# A helical minibinder against ribosomal protein uS5

The starting design is a 69-residue minibinder that lays its second and third helices against small ribosomal subunit protein uS5 from the Patescibacteria group. Every structure and outcome here is computed, with no measured affinity behind it.

Target sequence: MEEIKKQFKGRKGDRRDRSDRSAEEKEFDNVILDLARVTRVTKGGKRMRFRAAVIVGDRKGRVGFGIAKGADVAMAVSKATRLGKKDLFKVILEKTTIPHWVKAKEKAARVLLKPAPSGSGIIAGGAMRVVLELAGVPDIVGKMLGANNKVNNARATIKALKSLKPRAMNKK

Starting binder: SFPDYIREVIRAAREEGLYGYAEELRKLFDDYLRVRREEGDSVEARYIRKFALEAVEDIKEEYERRKRQ

Backbone model:
């Protein structure tokens, strides 16, 4: 039972391990969108707490968002990542872009996503771009129409992507 | 250097009786060193550095408050 230290770099060049066991966790990238300190040390005893916002995605059509607090940065990030994995969903695409334009908002953040021609790439900035890159949308235009808060813009983008409907539903 | 600076602040805070502040800064510093060793100058490392510097300011403010008393 020495998969532990068996001169074993589980994630490094051992392809048999990858194909054999926990492959699903190696298909997703995590990006820390934001980290914040939410409780200051006061009066010698109050402990700091941290909030992490994490975007999880496979760059192949699946993306999720997680936000969580923890007693230290590592705990906050780990918990947010787990929540992001639970939030994973598949973005509806038609060919290389989204099927129709869509708006969404989260508090003061407002986003607009539009289809884009093949070869355009992702034309979006800030938190929107991070979400779209991790979702692996090949061609899309995103605009931030409201406030610039990273977390709110990411949530609004996720909300917009979740509200997409297949073009076939619109043919009637 | 950032590490030397943080160590100095921790030491000074302890000498002035700011034990809770010093302990929280030490925890941040230990996290920073771990992350730097594992990931280098990652986004996470830069955030932890920022948080550590903010905690240093908390210590300075509390020290000044106590000096006026």
């Amino acid at each position: 039972m020495e998969e532990i230290k068996k001169q074993f770099k589980g994630r490094k060049g051992d392809r048999r391990d990858r194909s054999d066991r926990s492959a699903e966790e190696k298909e997703f990238d995590n990006v820390i969108l934001d980290l914040a300190r939410v409780t200051r040390v006061t009066k010698g005893g109050k402990r700091m707490r941290f909030r992490a916002a994490v975007i999880v995605g496979d760059r192949k059509g699946r993306v999720g968002f997680g936000i969580a607090k923890g007693a230290d940065v590592a705990m906050a990030v780990s918990k947010a990542t787990r929540l992001g994995k639970k939030d994973l969903f598949k973005v509806i695409l038609e060919k290389t872009t989204i099927p129709h334009w869509v708006k969404a908002k989260e508090k003061a953040a407002r986003v607009l996503l539009k289809p884009a021609p093949s070869g355009s790439g992702i034309i979006a900035g800030g938190a929107m771009r991070v979400v779209l890159e991790l979702a692996g949308v090949p061609d899309i235009v995103g605009k931030m129409l409201g406030a610039n808060n990273k977390v709110n813009n990411a949530r609004a983008t996720i909300k917009a992507l979740k509200s997409l409907k297949p073009r076939a539903m619109n043919k009637k | 250097s950032f590490p030397d600076y943080i160590r100095e602040v921790i030491r000074a805070a302890r000498e002035e009786g700011l034990y809770g502040y010093a302990e929280e800064l030490r925890k941040l510093f230990d996290d920073y060193l771990r992350v730097r060793r594992e990931e280098g100058d990652s986004v996470e490392a830069r955030y932890i550095r920022k948080f550590a510097l903010e905690a240093v300011e908390d210590i300075k403010e509390e020290y000044e408050r106590r000096k006026r008393q």

From the binder's helix 3, F51 rests among the target's L35, A36, R37, F50 and V73. Nearby, Y47 meets target L35, E44 and I48 meet target V73, and E54 and D58 form salt bridges with target R37. From helix 2, Y21 and E24 lie along the target's loop from V41 to M48, and L28 covers target M48 and F50. Each design below alters the running best, and every substitution is in the binder.

## Around the target's V73

What happens if F51K replaces the central ring with a charge? The substitution is predicted to weaken binding. The model can no longer place the binder with confidence, probably because lysine is a poor partner for the largely nonpolar surface that phenylalanine covered.

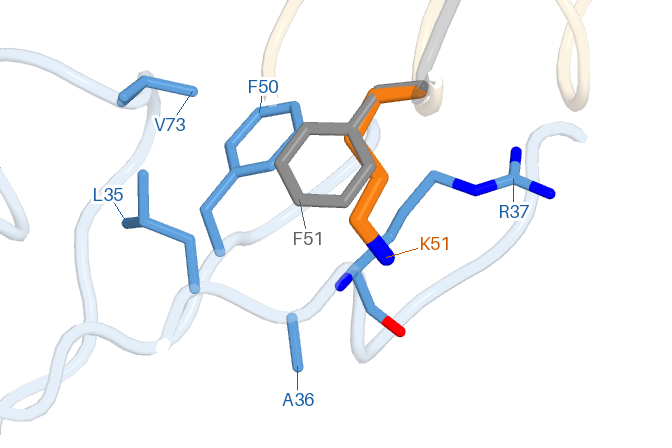
F51K overlaid on the earlier pose by target L35, R37, F50 and V73, with the old side chain gray, the new orange and target residues blue. Only one of the repeated predictions is pictured each time, with dashes for its possible hydrogen bonds; the text counts only contacts that most of the models share.

Is there room for E44W? Predicted binding weakens, and no reliable pose emerges. Glutamate lay against target V73, and although tryptophan offers more nonpolar surface, its rigid rings may not fit that space.

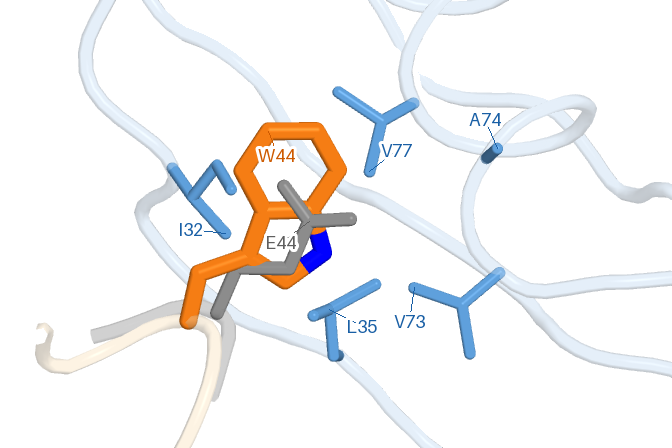
E44W overlaid on the earlier pose near target I32, L35 and V73.

What does one extra methylene do in D31E? It is predicted to strengthen binding, and this design becomes the running best. Aspartate only grazed target D72, whereas glutamate lies against D72 and V73 and hydrogen-bonds to the backbone of V73 and A74. Backbone NH groups at the start of a helix suit a carboxylate, and reaching them seems to outweigh the nearby negative charge of D72.

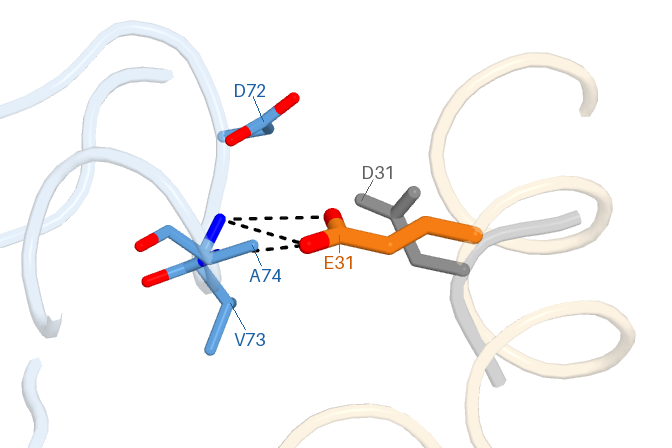
D31E beside target D72, V73 and A74.

## Along helix 3

Can Y47E do the tyrosine's job? It is predicted to weaken binding sharply. The ring rested on target L35, and with glutamate the binder's placement becomes uncertain. A small charged group presumably makes a poor cover for leucine.

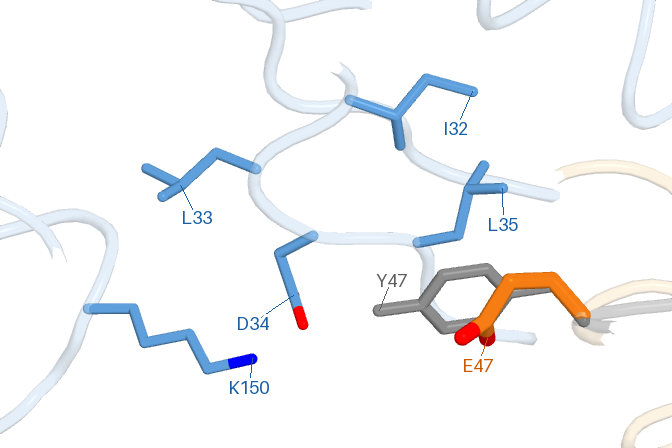
Y47E overlaid on the earlier pose near target D34 and L35.

How does a little more bulk fare in A55V? Weaker binding is predicted. Alanine only brushed target R37 and M48, while valine sits against M48. The added contact does not explain the result, though valine's lower preference for helices may contribute.

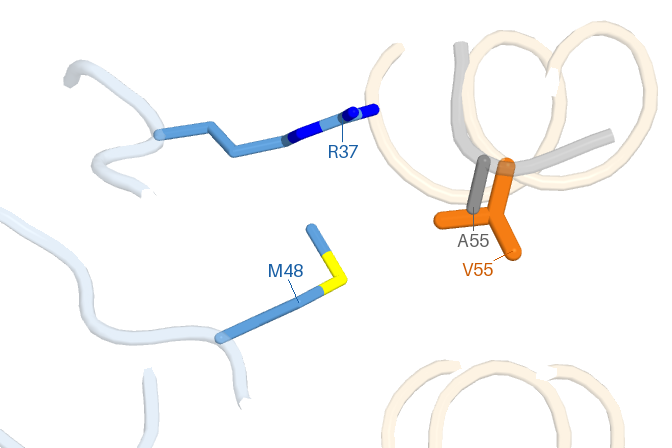
A55V beside target R37 and M48.

What about a single ring, E44Y? This is expected to weaken binding. In the running best, E44 touches target I32 and V73. Tyrosine touches L35 and V73 and hydrogen-bonds to the backbone of A74, but binder E31 loses its contact with target D72 and its hydrogen bond to V73. The ring appears to compete with E31 for the same site.

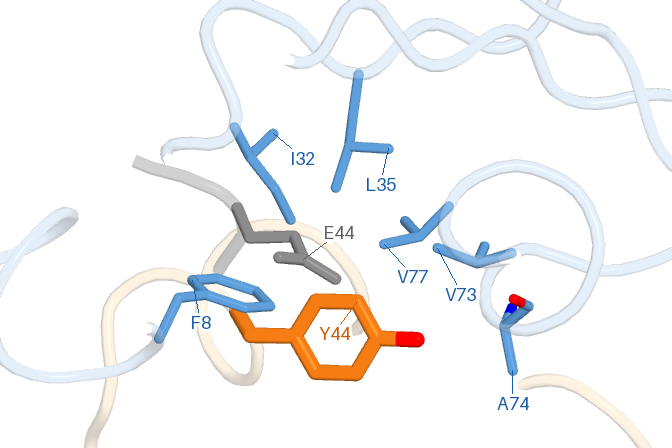
E44Y among target I32, L35, V73 and A74.

Does the neighboring position take a longer side chain, V43L? The prediction is for weaker binding. Valine sits against target I32, which leucine hardly reaches despite its length, suggesting that shape counts for more than size here.

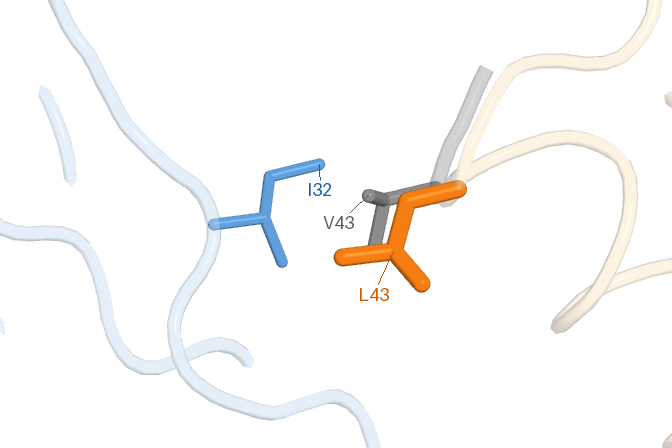
V43L beside target I32.

## Helix 2 and the nearby end of helix 3

Does it matter that L28I only moves a branch? The substitution is predicted to weaken binding. Leucine covered target M48 and F50, but isoleucine touches W101 in a different pose. Branching close to the backbone may spoil the original fit, so the new contact is no simple gain.

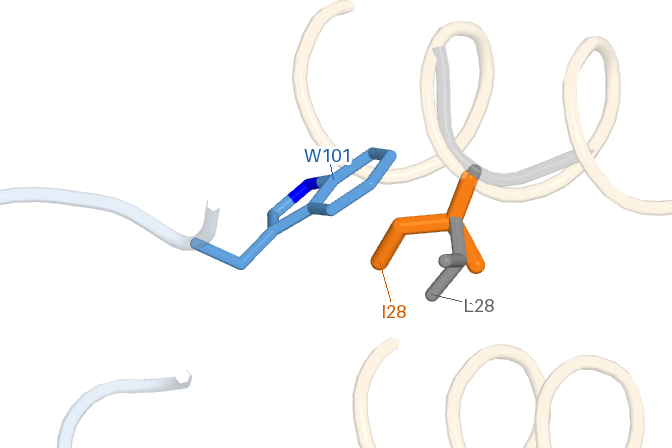
L28I near target W101, with the old binder overlaid on the new pose.

What if E24D keeps the charge and shortens the side chain? Predicted binding becomes far weaker, with no trustworthy pose. In the running best, glutamate hydrogen-bonds to the backbone of target M48, and aspartate is probably too short to do so.

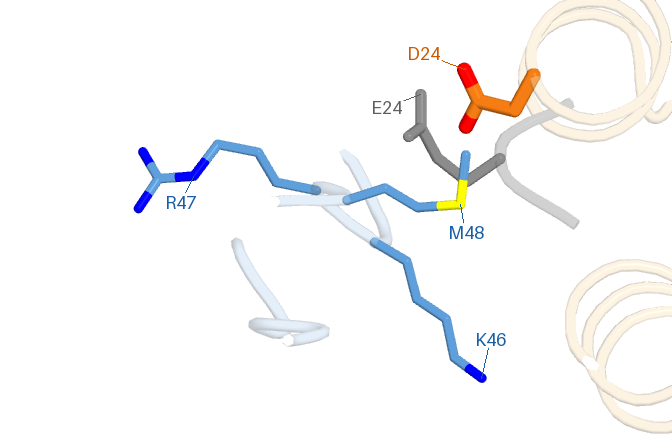
E24D near target K46, R47 and M48.

What comes of adding a side chain with G20Y? It is predicted to weaken binding. Glycine scarcely met target G44, while tyrosine leans on K46 and hydrogen-bonds to the backbone of K46 and R47. The contacts leave this outcome unexplained, a reminder that more of them need not help.

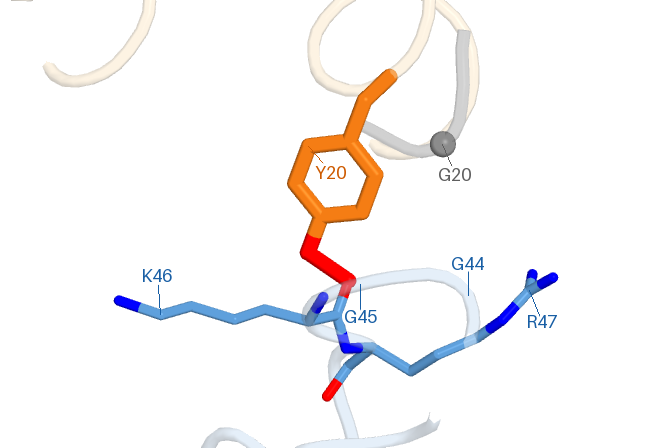
G20Y beside target G44, G45, K46 and R47.

How does a shorter acid behave in E44D? The model predicts much weaker binding and cannot settle on a pose. Glutamate touched target I32 and V73. Taken with the tryptophan and tyrosine designs, this suggests that the position needs a slender side chain with enough reach.

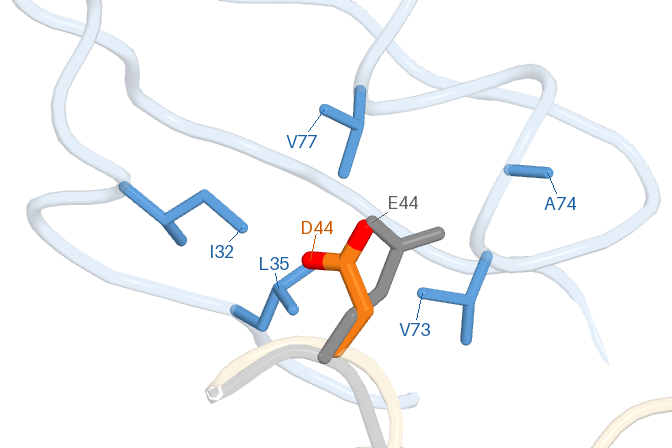
E44D overlaid on the earlier pose near target I32, L35 and V73.

And if E24Q keeps the length but removes the charge? It is predicted to weaken binding greatly. The pose shifts, and glutamine hydrogen-bonds to the backbone of target K46 instead of M48, though it still touches M48. Together with E24D, this implies that both glutamate's length and its carboxylate matter.

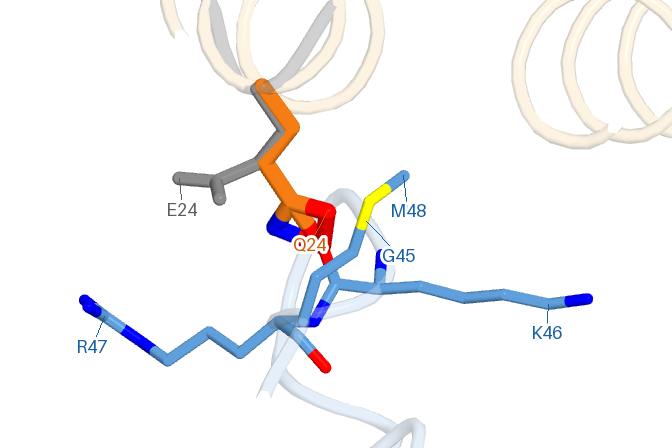
E24Q near target K46, R47 and M48, with the old binder overlaid on the new pose.

## The R37 strand and positions off the interface

Can the central ring carry a hydroxyl, as in F51Y? Far weaker binding is predicted, and the pose becomes uncertain. Phenylalanine fitted among target L35, A36, R37, F50 and V73, where an added hydroxyl may find neither room nor a hydrogen-bond partner.

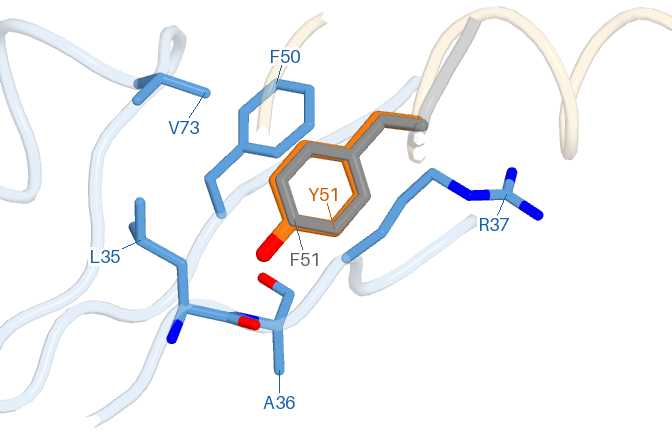
F51Y overlaid on the earlier pose among target L35, A36, R37, F50 and V73.

Would an amide serve in D58Q? This substitution is expected to weaken binding substantially. Aspartate forms salt bridges with target R37 and K46 in the running best, whereas glutamine makes only a hydrogen bond to R37. Binder E24 also loses its bond to the M48 backbone. A negative charge here likely helps hold this basic region in register.

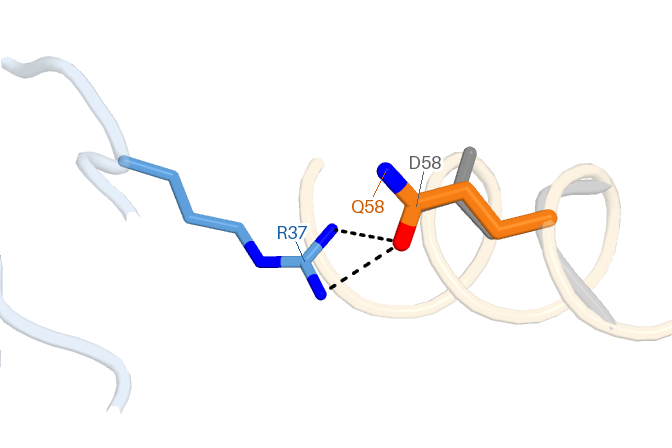
D58Q beside target R37, with the old binder overlaid on the new pose.

Is nonpolar character enough in F51I? Binding is predicted to weaken markedly, again without a dependable pose. Isoleucine probably cannot span the patch from target L35 to F50 and V73 as the flat ring does. All three replacements thus point to a site suited to phenylalanine's shape and chemistry together.

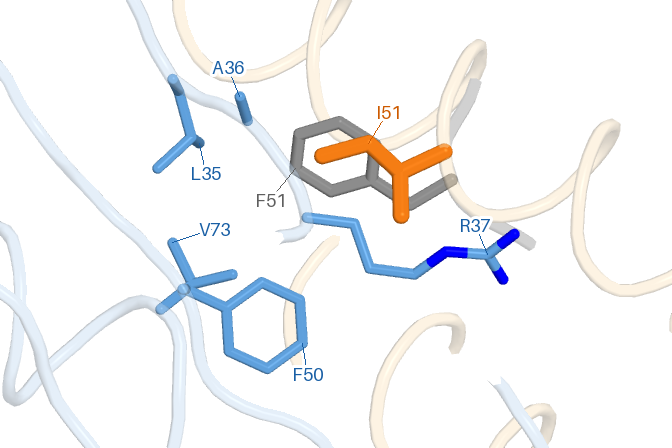
F51I among target L35, A36, R37, F50 and V73.

What does E39Q do, back on helix 2? It is predicted to strengthen binding and joins E31 in the running best. Neither glutamate nor glutamine makes lasting contact with the target, so contacts offer no explanation. The effect may arise within the binder.

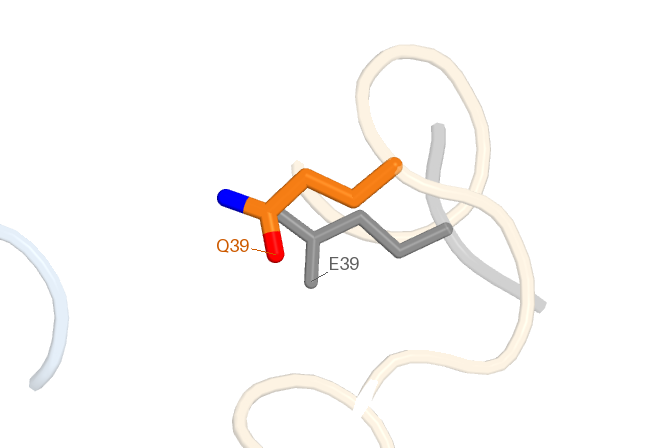
E39Q, with no target residue close enough to draw.

What follows from reversing a charge with E54K? Predicted binding weakens. Glutamate's salt bridge with target R37 gives way to a glancing contact, as one might expect when lysine faces another positive side chain.

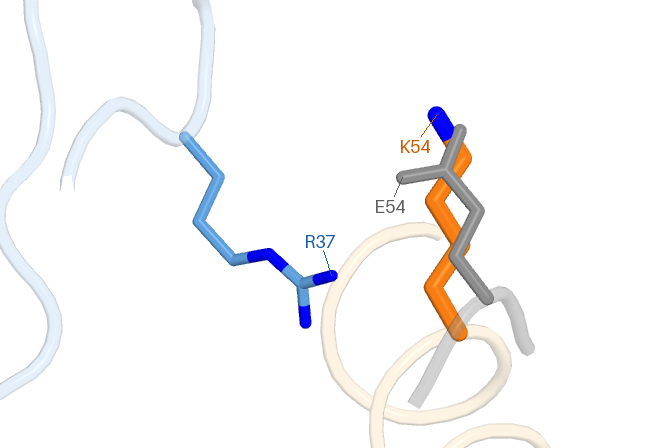
E54K beside target R37.

How does a larger nonpolar residue fare in A52L? The substitution is predicted to strengthen binding and is carried forward. Neither residue steadily touches the target, and binder E24 even loses its packing against target M48. Leucine may improve the binder's own core, but the interface contacts cannot confirm that.

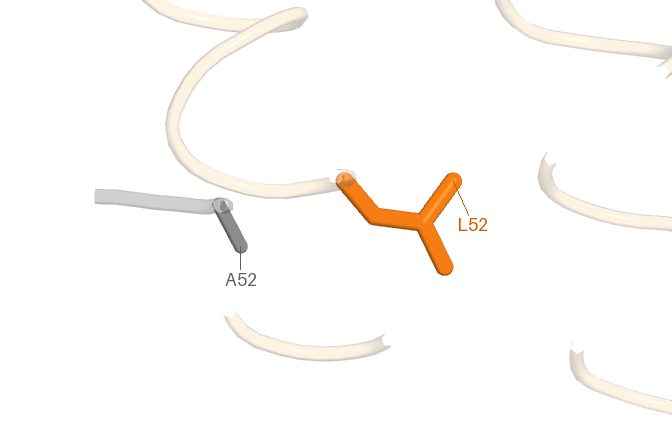
A52L, with no target residue close enough to draw.

## What the target asks of a binder

The best design overall is D31E/E39Q/A52L. It has a confidently modelled interface and is predicted to bind far more strongly than the start.

Final binder: SFPDYIREVIRAAREEGLYGYAEELRKLFDEYLRVRREQGDSVEARYIRKFLLEAVEDIKEEYERRKRQ

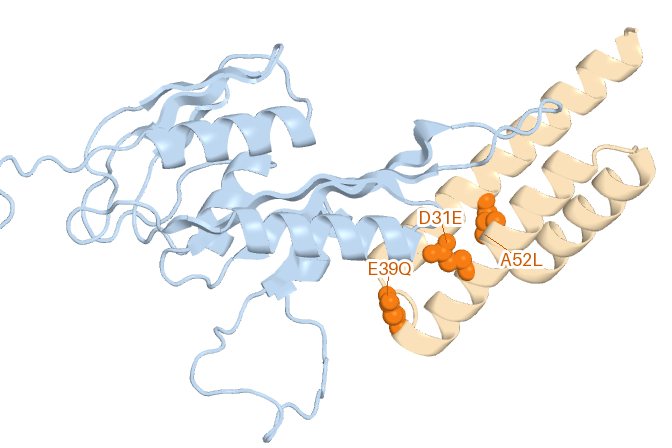
The final complex, with the target pale blue, the binder pale orange and side chains that differ from the start as orange spheres.

The predictions favor a closely fitted nonpolar center: binder F51 among target L35, F50 and V73, flanked by L28 on target M48 and F50 and Y47 on target L35. Binder Y21 and I48 also make contacts but were not varied.

Around that center, they favor acids with the right reach. Binder E24 and E31 hydrogen-bond to the target backbone at M48 and at V73 and A74, while E44 rests on target I32. Binder E54 and D58 pair with target R37, and in the final model D58 and E61 also pair with R40. Away from the interface, Q39 and L52 are preferred for reasons the contacts do not reveal.

The predictions argue against reshaping the side chains at binder positions 28 and 51, putting an acid at 47, shortening the glutamates at 24 and 44, or giving up the negative charge at 24, 54 or 58. They also disfavor the larger side chains tried at 20, 43, 44 and 55, even where these add contacts.